Engineer: The target is the bacterial YdhG-like domain-containing protein, met here by a 70-residue minibinder.
Target sequence: MNIINQFIKDKIKEEHQPIFLKFRSLIKAKFPTLKEEMRGGTEKYYGVPVYRHNRIIISVSPTLKGITFSFTDGKQFEDKYKLLEGVGKKSLNLRLSDPKDYKDEILEYYILQAIELDNK
Starting binder sequence: MSLAEEVEEFLWNLGKYSLSEIRERLDRWLSEGSPAVREYVFSFLYFQIELGDLDDEITQVIRDALEKHQ

This is the structural model for those sequences.
């Protein structure tokens, strides 16, 4: 079993899994050059999926309430949807709880900026 | 608010709390938390160290907690 598929099964609540599955489909369809990796984690503690252009630009954390997408350079994004939040030095988070709130258009808007900033 | 919700809200908002509050809450959860809470907190903290995106002072509190309780 693929390590990411096992992570989905083991660490993401069933009601939240569609959010990450839709995101993975978007990455494969429109951003295939981003490398999907598991980062962090030890023998004892699980890591999370991350997405690399040159550096890691997106990480995906399962939470009790949903899925959090962390954008490494999110503090530098234009945020027309007003959906980003967080307290990190450079990153901001998109937190999605209901699969109905997931929109490819919204994720594409943020992903494109993450790639552009990582090219500089 | 359930304990699980309290833990999640705190961890995703660490910058809003004093260093002493962060240390106290991490000590409590890592020493007295259920296996599920401990796994979540440890995994979150190791990941935050790897990201390196939090203030240096908060990062040091996290390192201290991991070293003490691992």
């Amino acid at each position: 079993m693929n390590i990411i598929n096992q992570f989905i099964k083991d660490k993401i609540k069933e009601e939240h899994q569609p959010i990450f599955l839709k995101f993975r489909s978007l990455i494969k369809a429109k951003f295939p050059t981003l490398k999907e990796e598991m980062r962090g984690g030890t023998e004892k503690y699980y890591g999370v999926p991350v997405y690399r252009h040159n550096r890691i630009i997106i990480s995906v954390s399962p939470t009790l309430k949903g899925i959090t997408f962390s954008f490494t350079d999110g503090k530098q994004f234009e945020d027309k949807y007003k959906l980003l939040e967080g307290v990190g030095k450079k990153s901001l988070n998109l937190r999605l709880s209901d699969p109905k709130d997931y929109k490819d258009e919204i994720l594409e808007y943020y992903i494109l900026q993450a790639i552009e900033l990582d090219n500089k | 608010m359930s304990l699980a919700e309290e833990v999640e809200e705190f961890l995703w908002n660490l910058g809003k709390y004093s260093l002493s509050e962060i240390r106290e809450r991490l000590d409590r959860w890592l020493s007295e938390g259920s296996p599920a809470v401990r796994e979540y907190v440890f995994s979150f903290l190791y990941f935050q160290i790897e990201l390196g995106d939090l203030d240096d002072e908060i990062t040091q509190v996290i390192r201290d907690a991991l070293e003490k309780h691992q």
Everything said here about structure and binding is computed, not measured. The first candidate carries Ser43→Gly/Phe47→Leu in the binder's helix 3. Ser43 packs against the target's Tyr46, and Phe47 against its Val48, Val50 and Ser59. What happens?

Analyst: The predicted effect is neutral, so the starting design stays as the reference. Gly43 now just grazes the target's Gly40, while Leu47 still packs against Val48 and adds Gly40. Leucine is also hydrophobic, which may be why so little changes.

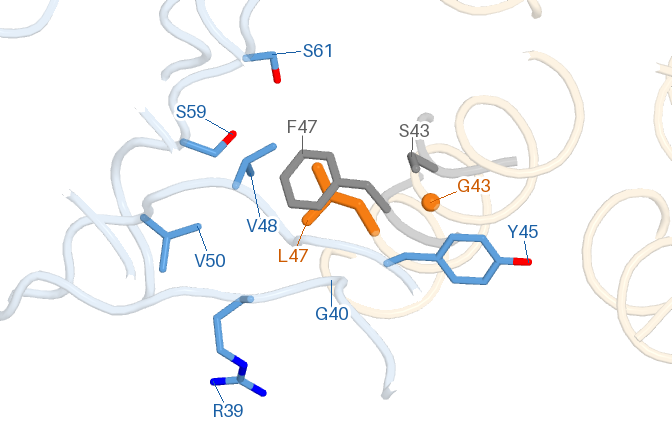
Close-up of binder Ser43→Gly/Phe47→Leu, old side chains gray, new ones orange, and target residues including Gly40, Tyr45, Val48 and Ser59 blue. Only one of the repeated predictions is pictured each time, with dashes for its possible hydrogen bonds; a bond that most other predictions lack is treated as absent in the text.

Engineer: Next, Glu8→Ser/Tyr40→His. On helix 1, Glu8 packs against the target's Thr63 and Leu64, and its side chain hydrogen-bonds to Thr63 and to the backbone of Leu64 and Lys65. Tyr40, on helix 3, lies loosely near Tyr46, Pro62 and Thr63.

Analyst: This pair is disfavored by the calculation, and the reference stands. Neither new side chain can be placed reliably, so there are no new contacts to read. Serine is shorter than glutamate and uncharged, so it probably cannot replace that bonding, though the histidine may share the blame.

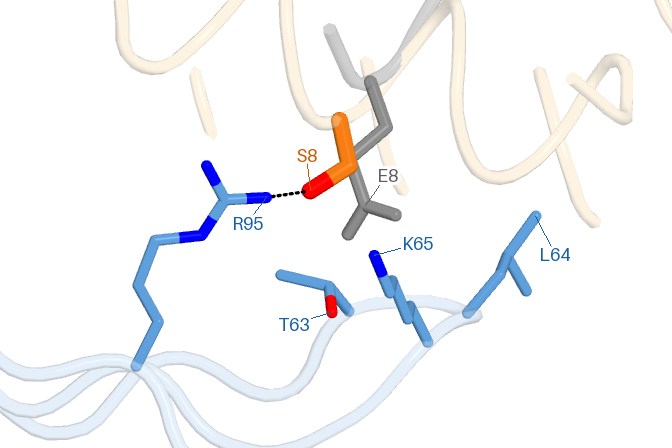
Close-up of binder Glu8→Ser near the target's Thr63, Leu64, Lys65 and Arg95.

Engineer: Now Leu51→Met/Gly52→Asp, where helix 3 runs into the loop. Leu51 has no lasting contact with the target, and Gly52 only brushes its Lys89.

Analyst: The predicted effect is positive, and this candidate becomes the reference. The contacts hardly account for it: Met51 lightly touches the target's Ile56 and Thr72, Asp52 still only brushes Lys89, and neighboring Asp53 loses its packing there. A negative charge near a lysine may help, but that is a guess.

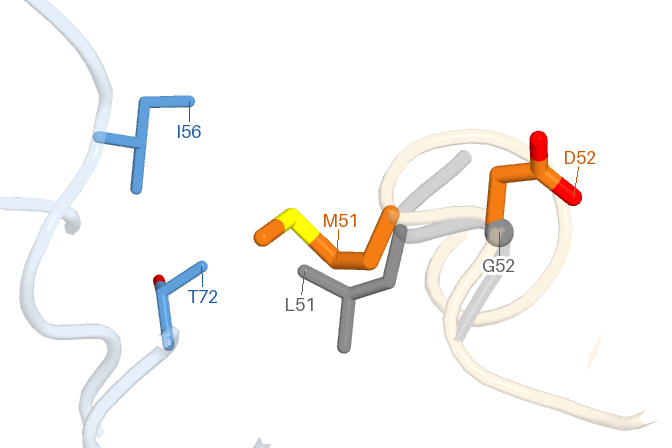
Close-up of binder Leu51→Met/Gly52→Asp near the target's Ile56 and Thr72.

Engineer: Glu8→Ser returns, this time with Lys16→Leu. In this reference Glu8 packs against the target's Thr63 and Leu64 and hydrogen-bonds to the Leu64 backbone. Lys16, further along helix 1, packs against Val87.

Analyst: The candidate is strongly disfavored by the calculation and is dropped. Neither new residue has a dependable position. Losing the glutamate's hydrogen bonding is a likely factor, since both candidates with Ser8 do poorly, but Leu16 cannot be judged separately.

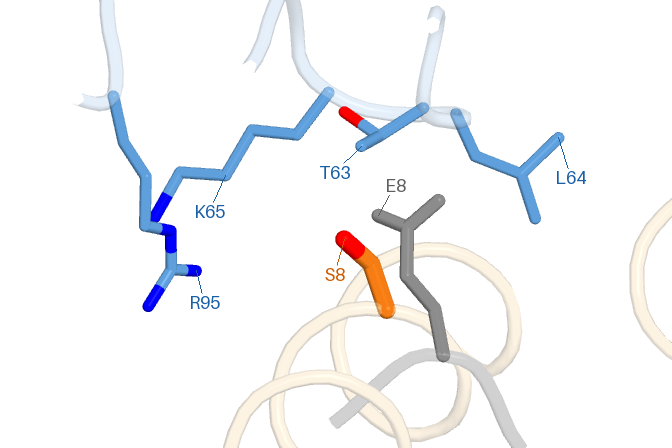
Close-up of binder Glu8→Ser near the target's Thr63, Leu64, Lys65 and Arg95.

Engineer: What about Trp12→Met/Asp53→Thr? Trp12, on helix 1, covers the target's Ser61, Thr63, Thr68 and Asn93. Asp53, in the loop, packs against Gly88, pairs backbone to backbone with Lys89, and uses its side chain to bond with Ser91 and the backbone of Lys89, Lys90 and Ser91.

Analyst: A large negative effect is predicted, and the reference is kept. The whole pose shifts. Met12 reaches only the target's Arg95, and Thr53 keeps just the backbone pairing with Lys89. Glu8 and Lys16 also lose contacts, with Leu64 and Val87. Methionine lacks tryptophan's broad aromatic surface, and threonine lacks aspartate's charge; either could matter.

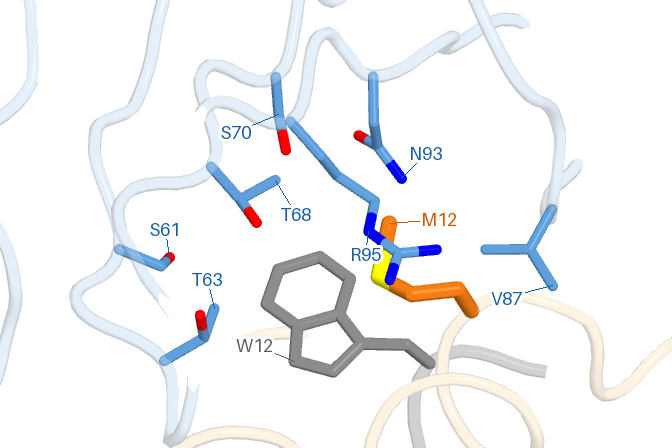
Close-up of binder Trp12→Met among target residues including Ser61, Thr63, Thr68, Asn93 and Arg95.

Engineer: Trp12 is replaced again, in Trp12→Ser/Met51→Trp. The old tryptophan makes the same contacts as before, and Met51 lightly touches the target's Ile56 and Thr72.

Analyst: This one is disfavored too, and the reference does not change. Trp51 gains real packing against the target's Ser59, Ser70, Thr72 and Ser91, while Ser12 makes only a hydrogen bond to Arg95. Lys16 loses Val87, and Leu54 loses its backbone bond to Lys89. A plausible reading is that aromatic surface at 51 does not make up for its loss at 12.

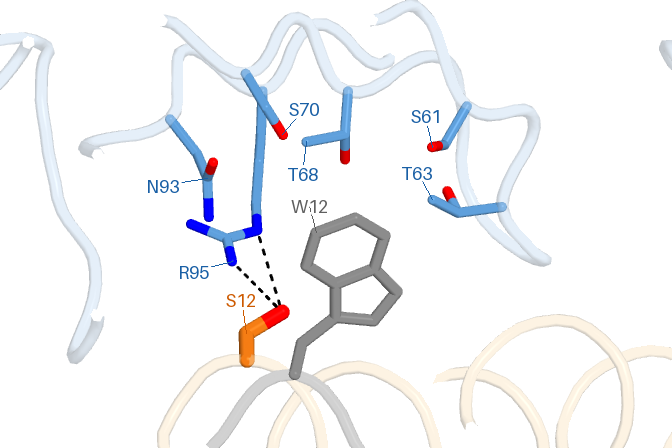
Close-up of binder Trp12→Ser among target residues including Ser61, Thr63, Thr68, Asn93 and Arg95.

Engineer: Moving to the loop, Leu54→Phe/Asp55→Tyr. Leu54 hydrogen-bonds through its own backbone to the target's Lys89, which Asp55 barely reaches.

Analyst: The calculation sees no real difference, so the reference remains. Phe54 only grazes Lys89, without the backbone bond, while Tyr55 packs against that lysine. Elsewhere, Ser43 gives up its packing on Tyr46. The gain at 55 may offset the loss at 54.

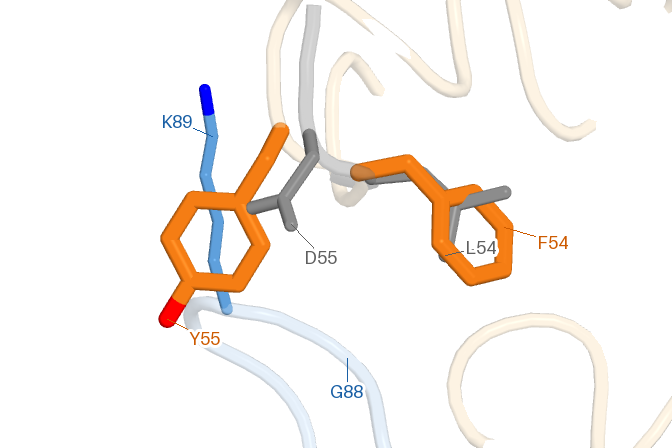
Close-up of binder Leu54→Phe/Asp55→Tyr near the target's Gly88 and Lys89.

Engineer: Then Glu39→Ile/Phe42→Leu on helix 3. Glu39 forms a salt bridge with the target's Lys11 and packs against Tyr46; Phe42 packs against Tyr45.

Analyst: The predicted effect is strongly negative, and the candidate is set aside. Neither replacement settles into a trustworthy position. Isoleucine cannot form a salt bridge and leucine has no aromatic ring, so both changes could contribute, but nothing here separates them.

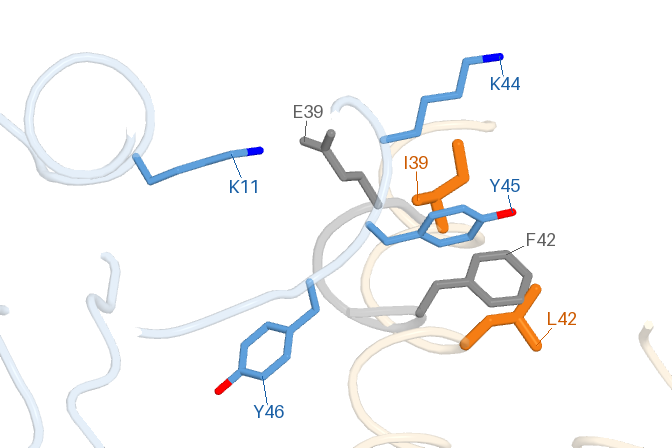
Close-up of binder Glu39→Ile/Phe42→Leu near the target's Lys11, Lys44, Tyr45 and Tyr46.

Engineer: Does an aromatic substitute serve at position 12? The candidate is Ala4→Arg/Trp12→His. Ala4, near the start of helix 1, just touches the target's Leu64, and Trp12 has its usual four neighbors: Ser61, Thr63, Thr68 and Asn93.

Analyst: It is disfavored, and the reference holds. Arg4 does pack against Leu64. His12 hydrogen-bonds to the target's Thr68 and packs against Arg95, but most of the old contact is gone. Histidine's smaller ring probably covers less of this patch.

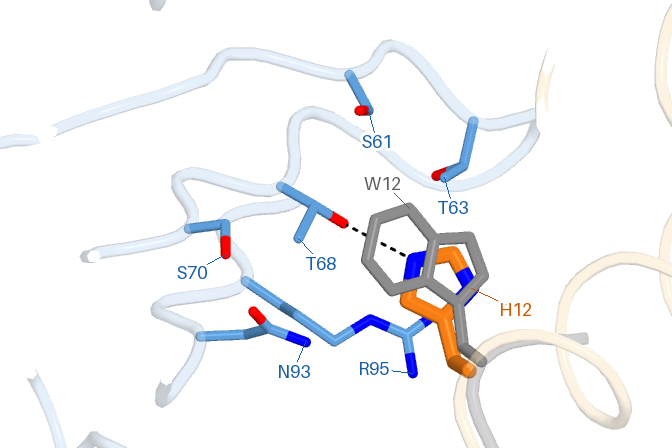
Close-up of binder Trp12→His among target residues including Ser61, Thr63, Thr68, Asn93 and Arg95.

Engineer: Trp12→Thr/Glu50→Lys is next. Trp12 is as described, and Glu50, late in helix 3, forms a salt bridge with the target's Arg39 and packs against Gly40.

Analyst: The calculation disfavors this pair heavily, so nothing is carried forward. Neither new side chain is placed with confidence. Lysine would set a positive charge facing Arg39, where repulsion is expected, and threonine is far smaller than tryptophan. The two effects cannot be told apart.

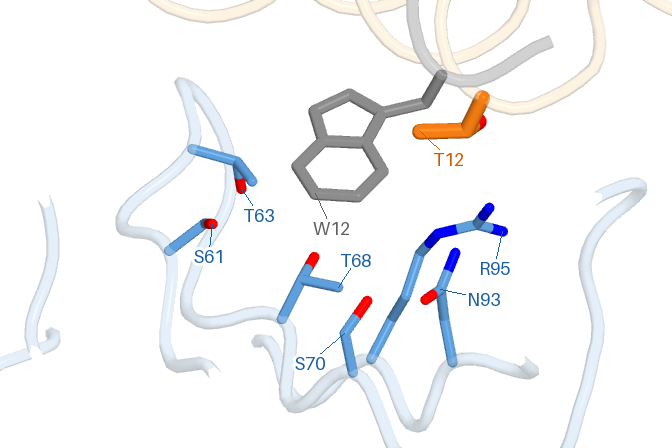
Close-up of binder Trp12→Thr among target residues including Ser61, Thr63, Thr68, Asn93 and Arg95.

Engineer: Phe47→Leu comes back, now with Leu14→Glu. Phe47 packs against the target's Val48, Val50 and Ser59, and Leu14, on helix 1, barely meets Val87.

Analyst: The predicted effect is negative this time, and the reference stays. Leu47 keeps only Val48. Glu14 packs against the target's Val87, but Lys16 loses that same residue. Since Phe47→Leu is neutral alongside Ser43→Gly, the charged residue beside a hydrophobic valine may be the problem, although the reference has also changed since then.

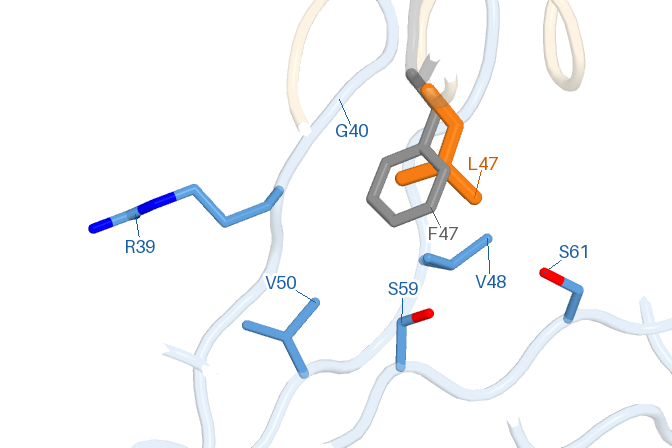
Close-up of binder Phe47→Leu among target residues including Arg39, Gly40, Val48, Val50 and Ser59.

Engineer: Consider Asn13→Trp/Leu54→Glu. Asn13, on helix 1, hardly touches the target's Val87, and Leu54 offers its backbone hydrogen bond to Lys89.

Analyst: A large negative effect is predicted, and the mutations are not kept. Neither residue has a reliable placement. Glutamate's charge might be expected to suit Lys89, so the contacts leave this result unexplained, and Trp13 could be responsible.

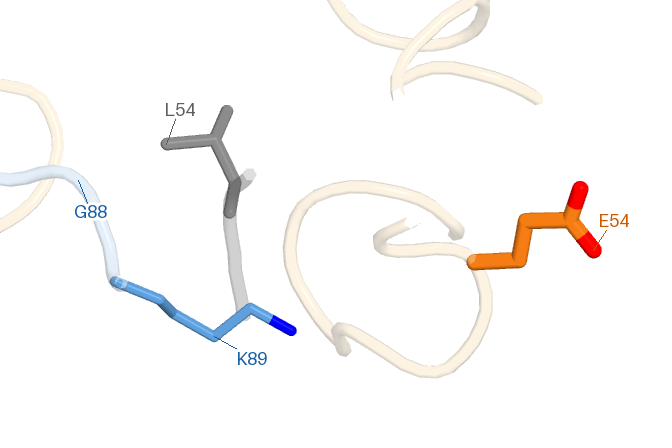
Close-up of binder Leu54→Glu near the target's Gly88 and Lys89, with the variant laid onto the earlier design's pose.

Engineer: Glu50→His/Asp53→Trp alters both ends of the loop region. Glu50 has its salt bridge to the target's Arg39, and Asp53 has its packing on Gly88 and its hydrogen bonds along Lys89, Lys90 and Ser91.

Analyst: This is disfavored, and the reference is unchanged. His50 still packs against the target's Arg39 and Gly40. Trp53 keeps the backbone pairing with Lys89, packs against Ser59, Ser70, Thr72 and Ser91, and hydrogen-bonds to Thr72. New packing probably does not repay the lost aspartate bonding, though His50 may also cost something.

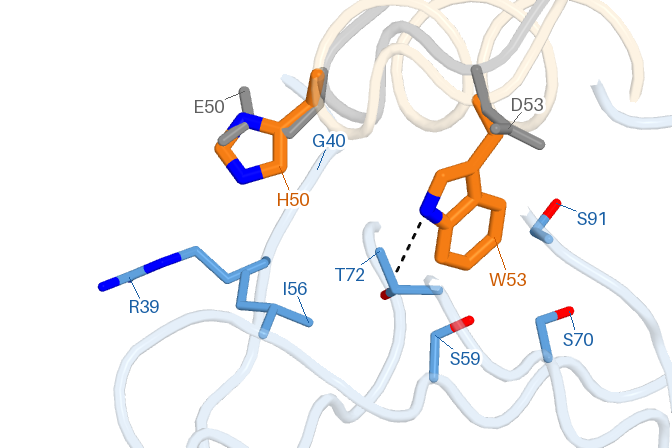
Close-up of binder Glu50→His/Asp53→Trp among target residues including Arg39, Gly40, Ser59, Thr72 and Ser91.

Engineer: What does a shorter acid do in Glu9→Asp/Leu54→Asp? Glu9, on helix 1, barely touches the target's Arg95, and Leu54 makes its backbone bond to Lys89.

Analyst: The predicted effect is negative, and the reference stands. Yet charged contacts appear: Asp9 forms a salt bridge with the target's Lys65, Asp53 forms one with Lys90, and the Asp54 side chain bonds to the Lys89 backbone. Against that, Lys16 loses Val87 and Asp53 loses Gly88. The contacts do not settle why the balance is unfavorable.

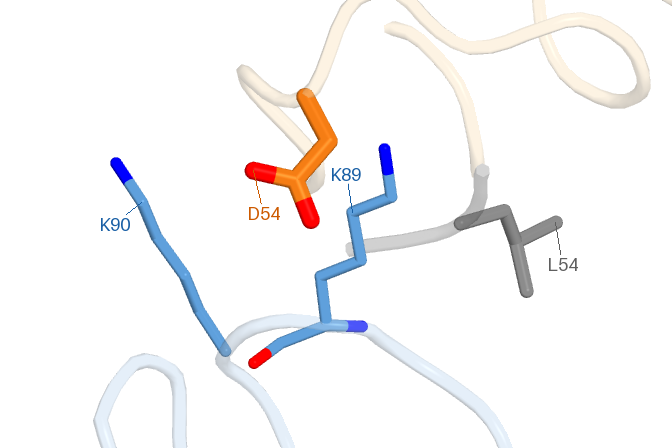
Close-up of binder Leu54→Asp near the target's Lys89 and Lys90, with the old binder laid onto the new pose.

Engineer: Now Glu5→Asp/Tyr40→Trp. Glu5, on helix 1, barely touches the target's Leu64, and Tyr40 lies loosely beside Tyr46 and Pro62.

Analyst: The calculation disfavors it, and neither mutation is retained. Asp5 gains a salt bridge with the target's Lys65, and Trp40 packs against Thr63 and Leu64 while bonding to the Pro62 backbone. Glu8, however, loses its packing on Leu64. Trp40 may crowd that spot, but the contacts alone do not explain the result.

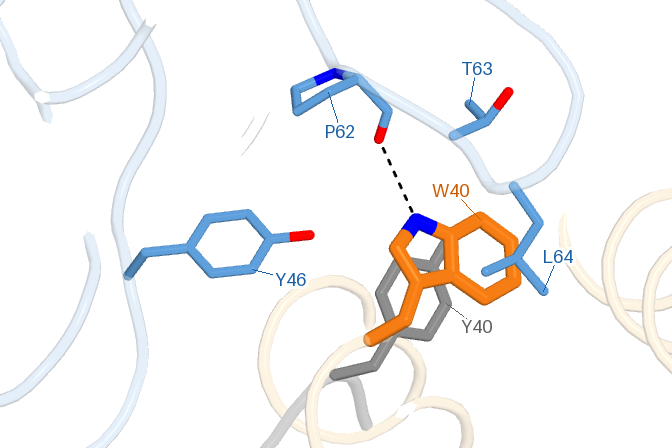
Close-up of binder Tyr40→Trp near the target's Tyr46, Pro62, Thr63 and Leu64.

Engineer: Leu14→Phe/Ser43→Met follows. Leu14 scarcely meets the target's Val87, and Ser43 packs against Tyr46 and hydrogen-bonds to its backbone.

Analyst: This is another negative prediction, and the reference is retained. Phe14 finds no stable partner, and Met43 only skims the target's Tyr45 and Tyr46. Methionine's side chain cannot replace serine's hydrogen bond, one possible reason; Lys16 and Leu54 also lose their contacts with Val87 and Lys89.

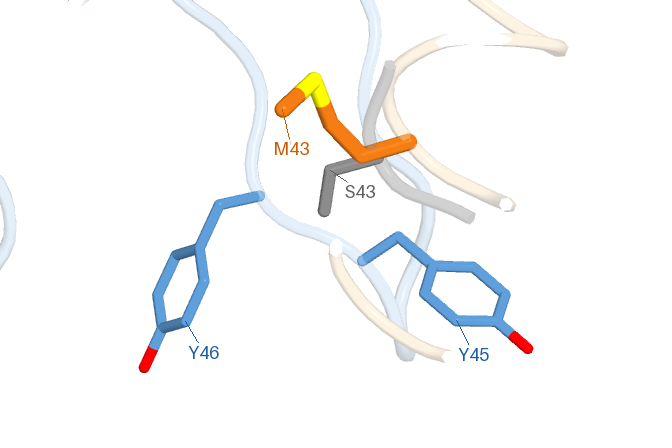
Close-up of binder Ser43→Met near the target's Tyr45 and Tyr46.

Engineer: Positions 4 and 40 return together in Ala4→Leu/Tyr40→Arg. Ala4 just touches the target's Leu64; Tyr40 sits loosely by Tyr46 and Pro62.

Analyst: The pair is favored by the calculation and becomes the new reference. Leu4 packs against the target's Leu64, as Glu5 now does, and Arg40 hydrogen-bonds to Tyr46. Trp12 gives up Thr63, and Asp53 its bond to the Lys89 backbone. A hydrophobic match at 4 and a polar one at 40 fit the gain, but their shares are unknown.

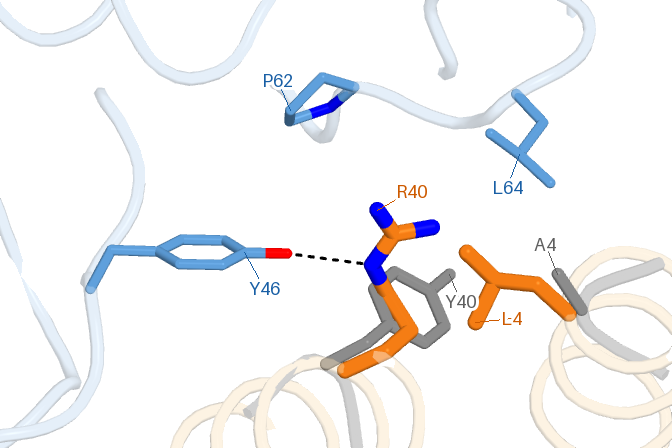
Close-up of binder Ala4→Leu/Tyr40→Arg near the target's Tyr46, Pro62 and Leu64.

Engineer: On that reference comes Ser43→Arg/Glu50→Tyr. Ser43 packs against the target's Tyr46 and bonds to its backbone, while Glu50 has its salt bridge with Arg39 and packing on Gly40.

Analyst: The predicted effect is positive, so these mutations are carried forward. Arg43 packs against the target's Tyr45 and Tyr46 and hydrogen-bonds to the latter. Tyr50 packs against Arg39, Gly40 and Ile56. Trp12 regains Thr63, though Glu39 loses its salt bridge with Lys11. Long, partly polar side chains plausibly suit this mixed surface, but the pair is not separated.

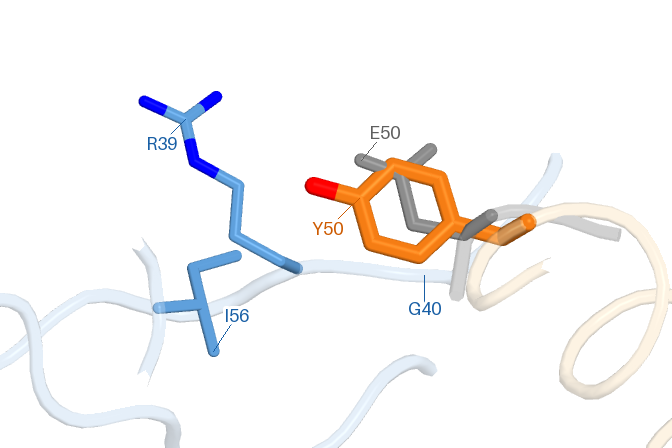
Close-up of binder Glu50→Tyr near the target's Arg39, Gly40 and Ile56.

Engineer: And Gln48→Asn/Asp55→Tyr? Gln48, on helix 3, has no lasting contact with the target, and Asp55 barely touches Lys89.

Analyst: It is disfavored, and the reference survives. Asn48 still touches nothing steadily. Tyr55 packs against the target's Lys89, as it does in the neutral pairing with Leu54→Phe, but Glu8 loses packing on Leu64, Trp12 loses Thr63 and Lys16 loses Val87. Those losses may outweigh the gain, whichever mutation causes them.

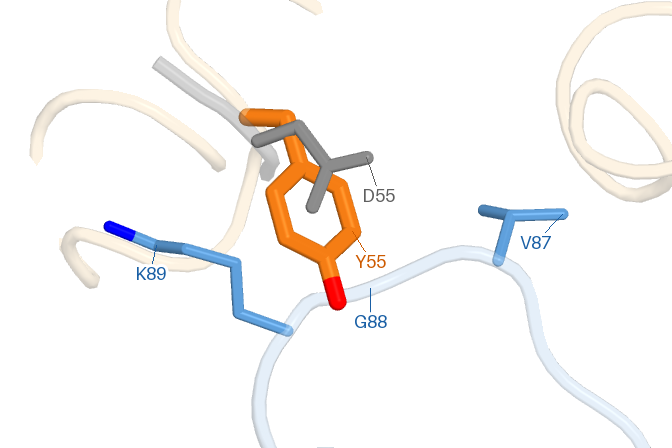
Close-up of binder Asp55→Tyr near the target's Val87, Gly88 and Lys89.

Engineer: Which design stands at the end?

Analyst: The one carrying Ala4→Leu, Tyr40→Arg, Ser43→Arg, Glu50→Tyr, Leu51→Met and Gly52→Asp. It is strongly favored over the starting design, and its modelled interface is confident.
Final binder sequence: MSLLEEVEEFLWNLGKYSLSEIRERLDRWLSEGSPAVRERVFRFLYFQIYMDDLDDEITQVIRDALEKHQ

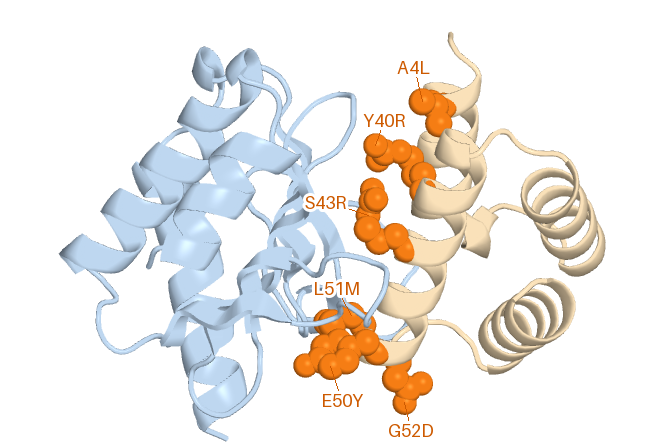
The whole final complex, target pale blue and binder pale orange, with the side chains that differ from the start as orange spheres.

Engineer: What does this target want from a binder?

Analyst: The predictions favor a broad aromatic anchor at 12, where tryptophan covers the target's Ser61, Thr63, Thr68 and Asn93. Methionine, serine, histidine and threonine all appear in disfavored candidates, though always with a second mutation. They also favor acids at two places: Glu8 beside Thr63 and Leu64, and Asp53 along the loop from Gly88 to Ser91. Serine at 8, and threonine or tryptophan at 53, are best avoided, with the same caution.

On helix 3, the predictions favor arginine at 40 and 43 near the target's Tyr45 and Tyr46, and tyrosine at 50 against Arg39, Gly40 and Ile56. Histidine or tryptophan at 40, methionine at 43, and lysine or histidine at 50 all sit in disfavored pairs. Keeping Glu39 and Phe42 looks prudent, since replacing both is strongly disfavored. Position 47 wants a hydrophobic residue; leucine is neutral in one pairing and disfavored in another.

Leucine at 4 suits the target's Leu64, but its benefit is tied to Arg40. At 54, acids appear only in disfavored pairs, while phenylalanine is neutral alongside Tyr55. The broader lesson is that a new contact is not enough: several disfavored candidates gain packing or salt bridges while losing contacts elsewhere.